User: The target is the bacterial ribonuclease VapC, and the starting design is a minibinder. How does it sit?

Target: MIAADTSLLVAGFATWHEAHEVAHGLVRERPFVPAHVALETYSVLTRLPPPHRVPAKVAGDFVRRVIEGRILVPPDDVFDEVIRLAARRQISGGAIFDAFIALTVLRNGATLSTRDRRALRTYEAVGVRYELLDLG

Starting design: MTLEEILKKIKEGKVTEEEVEEYFLYIGGNPFLSKEERIEFYKKVVKAIKEEGNEEGLKVAVKQLKMSFKEKTVKEILQ

Reply: The structures and outcomes here all come from computational prediction, with no experimental confirmation.

From the binder's second helix, E22, L25 and Y26 cover a largely hydrophobic patch including target F13, W16, P55 and V58. In the following loop, P31 and F32 lie against target R30, F62, R65 and V66, while the backbone of binder N30 hydrogen-bonds to target H24. Binder R38, in the third helix, engages target H20, E21 and H24, and binder S68, in the fourth, hydrogen-bonds to target T15.

User: Each step builds on the parent sequence, the best design so far. How does G29Y/K63I stack up against it on binding?

Reply: It is predicted to fall behind, and the parent stays. Binder G29 only grazes target F13 and F62, as binder K63 does target P51. Tyrosine may be too bulky for the glycine's space, but the variant cannot be placed reliably, so that is a guess.

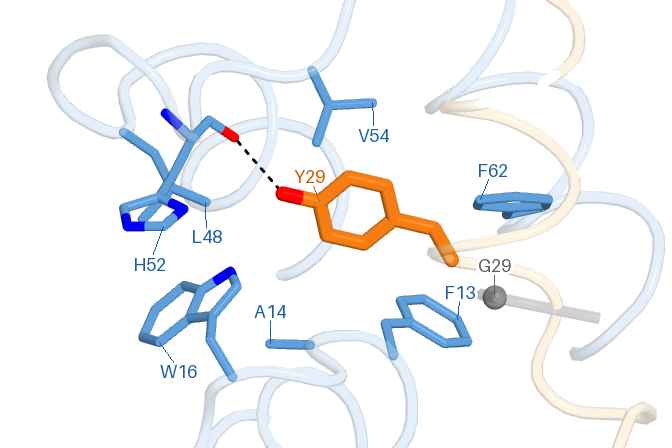
G29Y near target F13, W16 and F62, with the old side chain gray, the new one orange and target residues blue. Each close-up shows one of several predicted models, with close polar atoms joined by dashes; the text goes by what most predictions agree on, which may be fewer bonds.

User: Would Y26S/M67R count as affinity-maturing?

Reply: No, predicted affinity stays about flat, so neither substitution is kept. Serine gives up the tyrosine's packing against target V58 and D61, while arginine settles onto target W16, which methionine only brushes. The loss and gain may cancel.

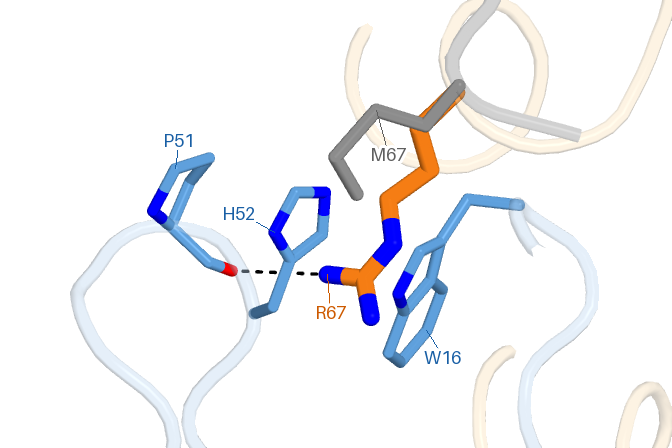
M67R beside target W16, P51 and H52.

User: Does N30H/F32M disrupt association with the target?

Reply: No, predicted association is greatly promoted, and this becomes the parent. Binder H30 keeps the backbone hydrogen bond to target H24, and M32 touches target R30 but no longer R65, which now hydrogen-bonds to binder Y26. These modest shifts hardly explain so large a gain, and neither substitution can take the credit alone.

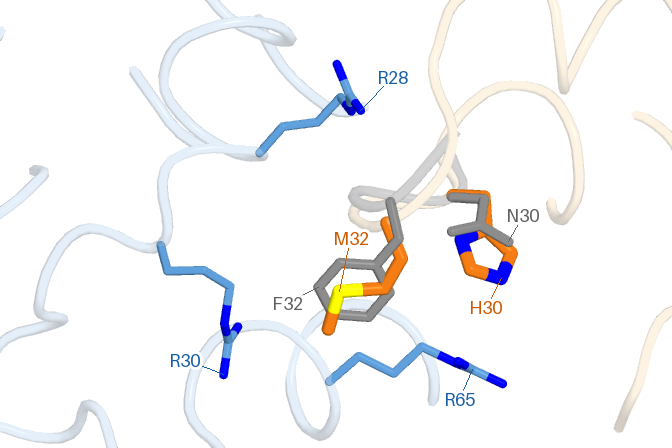
N30H and F32M with target R28, R30 and R65.

User: Does H30S/R38N compromise recognition?

Reply: Yes, severely in the prediction, and the pair is dropped. Serine preserves the backbone bond to target H24, but asparagine seems too short to replace the arginine's hydrogen bonds to target H20 and H24. Losing the binder's histidine ring may also contribute.

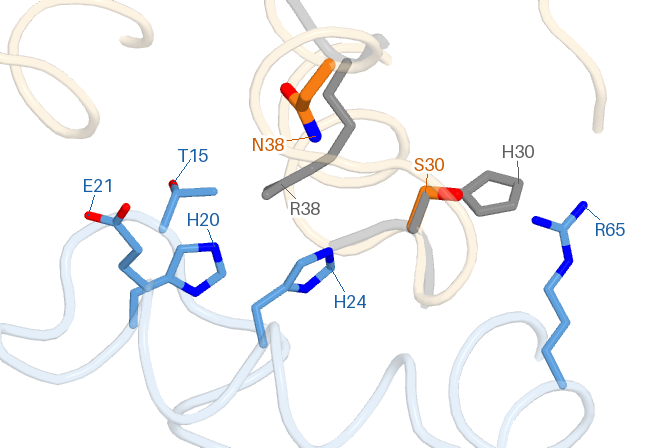
H30S and R38N with target H20, E21, H24 and R65.

User: How does L25R/P31E compare with the parent?

Reply: Its predicted binding is far behind. Arginine leaves target W16 and P55 and hydrogen-bonds to the target backbone from P51 to R53. Glutamate forms a salt bridge with target R65 but loses the proline's contact with target F62. The new polar bonds apparently cannot repay the lost hydrophobic packing and loop rigidity.

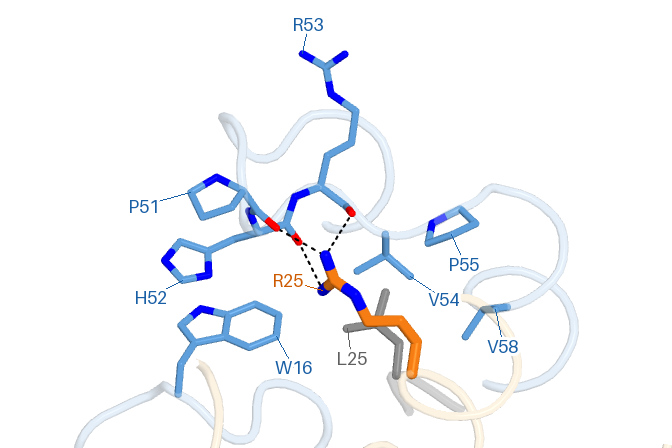
L25R among target W16, P51, H52, R53, P55 and V58.

User: Would H30N/P31F mature affinity?

Reply: No, computed affinity erodes sharply. Phenylalanine keeps the proline's partners and also reaches target V27, R28 and R30, yet binder N30 loses the backbone bond to target H24. The larger ring may push the loop out of place, though removing the histidine could matter as much.

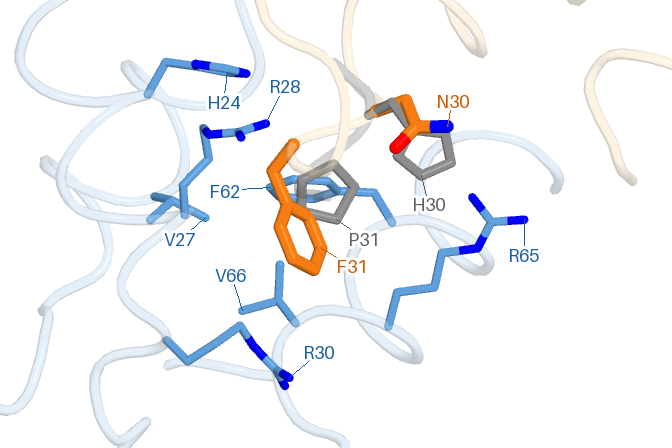
H30N and P31F with target H24, V27, R28, F62 and R65.

User: Does F41N/I49L disrupt association?

Reply: Yes, the predicted disruption is large. Both positions lie in the binder's third helix, and neither touches the target steadily before or after. Replacing phenylalanine with a small polar residue may loosen the binder's core, which would fit binder R38 losing its hydrogen bond to target H24.

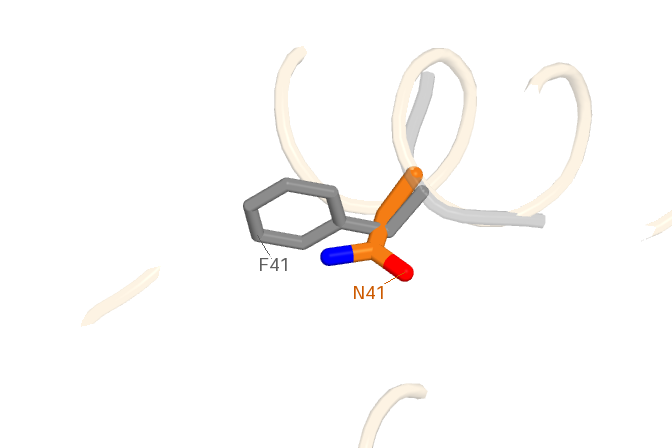
F41N, with no target residue close enough to draw.

User: Does Y26M compromise recognition?

Reply: No, predicted recognition improves, and Y26M joins the parent. Tyrosine lies against target D61 and hydrogen-bonds to R65, whereas methionine packs against target K57 and V58. A flexible, nonpolar chain probably suits the valine and the lysine's hydrocarbon stem. The backbone of binder M1 also picks up a hydrogen bond to target D61.

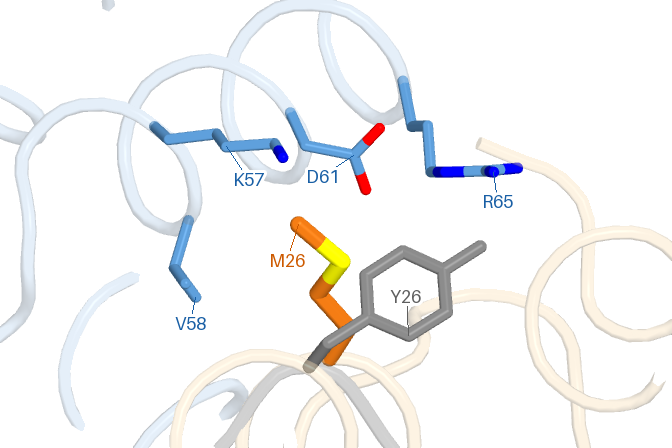
Y26M with target K57, V58, D61 and R65.

User: Where does H30N/M32D stand against the new parent?

Reply: Far behind in predicted binding. Asparagine keeps the backbone bond to target H24, and aspartate trades packing on target R30 for a salt bridge with R65. Meanwhile, binder M1 loses its bonds to target D61 and R65. Matching the arginines' charge does not appear to be enough, although the histidine's removal clouds that reading.

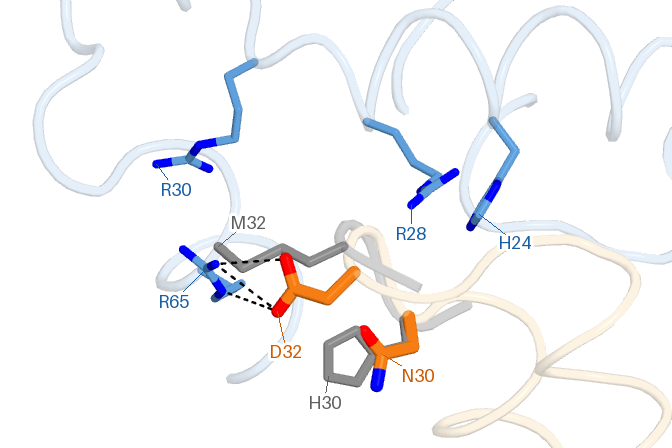
H30N and M32D with target H24, R28, R30 and R65.

User: Is E22D/G29A an affinity-maturing change?

Reply: No, modelled affinity declines. Alanine fits against target F13 and F62, but the shorter aspartate keeps only target V58 and loses P55. Binder L25 also comes away from target W16 and P55, so either substitution may be shifting the second helix.

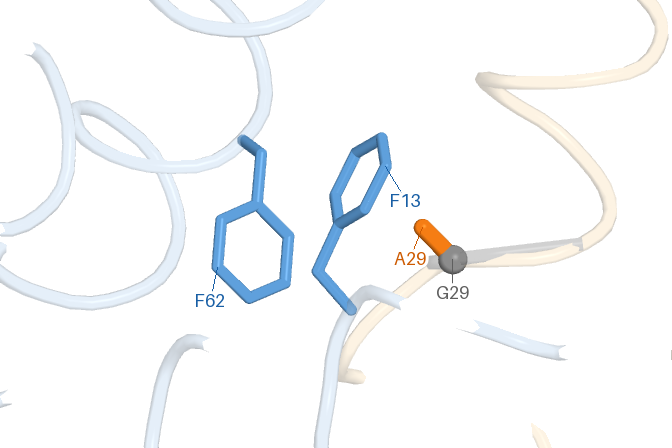
G29A facing target F13 and F62.

User: Does H30K disrupt association?

Reply: Yes, predicted association suffers greatly. The parent's histidine bonds to target H24 through its backbone, while the lysine variant has no dependable binding position to inspect. Repulsion from nearby target R65 is plausible. Since serine and asparagine also appear in much poorer variants, the histidine's shape may matter beyond charge.

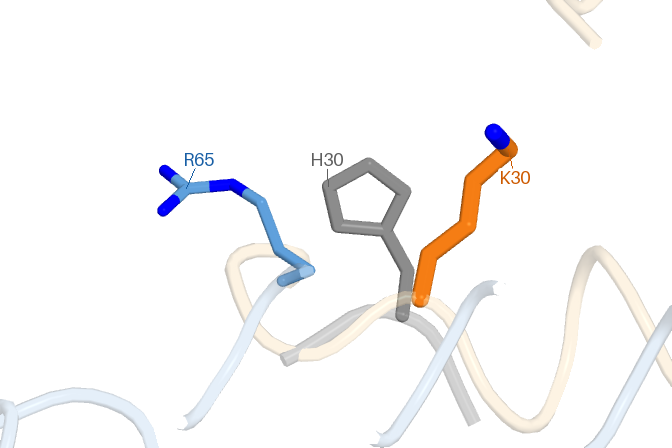
H30K near target R65.

User: Does L25A/M32Q compromise recognition?

Reply: Yes, by a wide margin in the prediction. Alanine touches target V58 but loses the leucine's hold on W16 and P55. Glutamine gains a backbone bond to target R28 but stops packing against target R30. Both remove nonpolar surface, the likely cost.

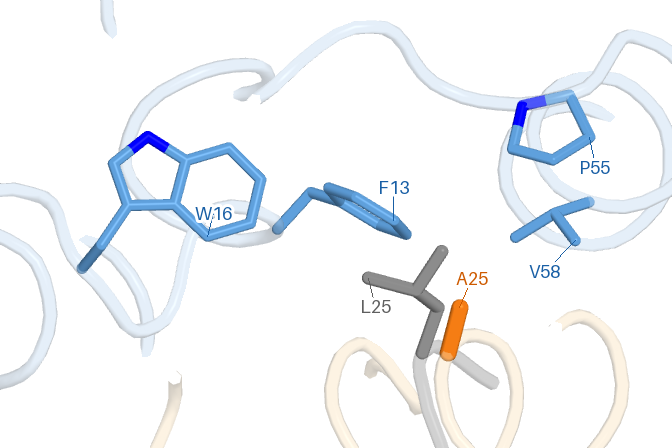
L25A with target F13, W16, P55 and V58.

User: How does M32F/M67I stack up?

Reply: It comes out ahead in predicted binding and becomes the parent. The restored phenylalanine lies against target R30 and R65, as suits an aromatic ring among arginines, and its backbone bonds to target R28. Isoleucine contacts target P51 where methionine contacts W16, and binder F69 now meets target T15. Either substitution could drive the gain, which hints that the earlier N30H/F32M advance owes more to histidine.

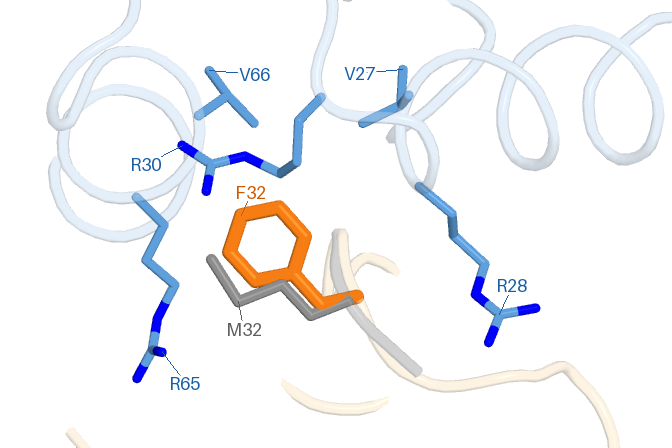
M32F with target V27, R28, R30, R65 and V66.

User: Would E22F/L25F mature affinity?

Reply: No, it is predicted to erode it. Binder F25 adds target F13 to the leucine's partners, and binder F22 exchanges target P55 for K57. However, binder M26 loses target K57, and binder M1 its bond to target D61. The added rings may crowd their neighbors.

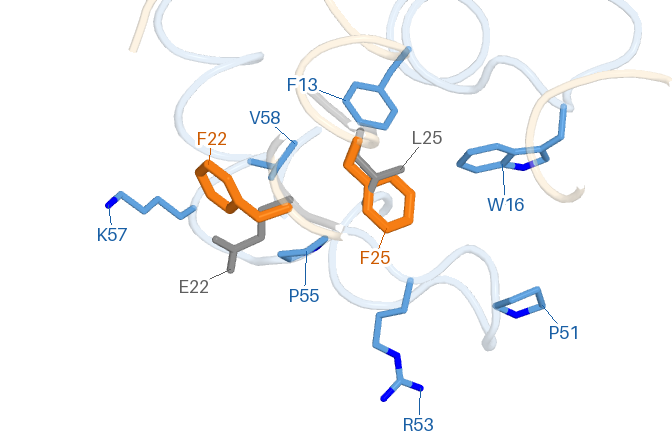
E22F and L25F with target F13, W16, P55, K57 and V58.

User: Does L33I disrupt association?

Reply: Yes, the computed loss is large. Both side chains merely skim target H24 and R28, so direct contacts do not explain it. Isoleucine branches closer to the backbone and may reshape the loop. Farther away, binder M1 loses its bonds to target D61 and R65.

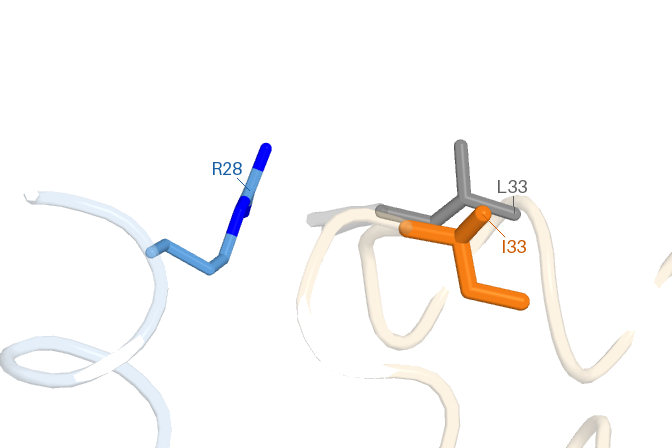
L33I near target R28.

User: Does E22K/F32L compromise recognition?

Reply: Yes, predicted recognition is much poorer. Lysine still touches target P55 and V58 but brings positive charge near target K57. Leucine only brushes target R28 and R30, losing the phenylalanine's packing and backbone bond. Either change could be responsible, and binder R38's renewed bonds to target E21 and H24 do not compensate.

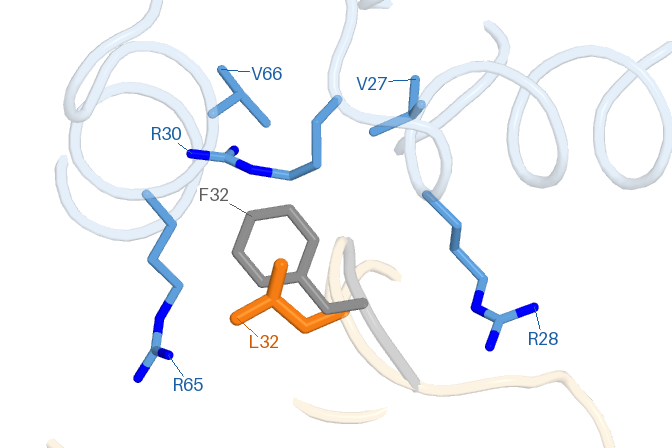
F32L with target V27, R28, R30, R65 and V66.

User: Which design is best overall, and what does this target want?

Reply: The best carries Y26M/N30H/M67I, with F32 restored. It is predicted to bind far better than the start, through a confidently modelled interface.

Final design: MTLEEILKKIKEGKVTEEEVEEYFLMIGGHPFLSKEERIEFYKKVVKAIKEEGNEEGLKVAVKQLKISFKEKTVKEILQ

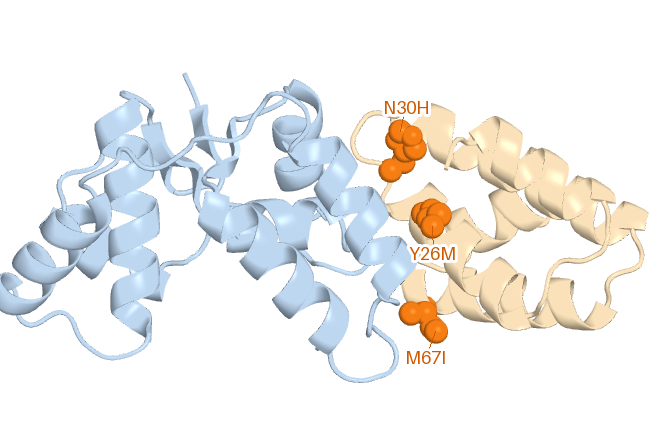
The final complex, with the target pale blue, the binder pale orange and side chains that differ from the start as orange spheres.

The predictions favor medium-sized nonpolar side chains on the binder's second helix: L25 against target W16, P55 and V58, and M26 against target K57 and V58. Alongside them, they favor keeping binder E22 and the small G29.

In the binder's loop, they favor H30 by target H24, P31 against target F62, R65 and V66, an aromatic F32 against target R30 and R65, and leucine at 33. Farther along, the preferred design has the long, polar R38 reaching target H20 and H24, I67 on target P51, and S68 and F69 at target T15.

They weigh against trading packing for salt bridges, crowding the second helix with rings, placing lysine at binder position 30, and possibly making binder F41 polar. Only Y26M, H30K and L33I appear as lone substitutions, so the other preferences are inferred from pairs and are less certain.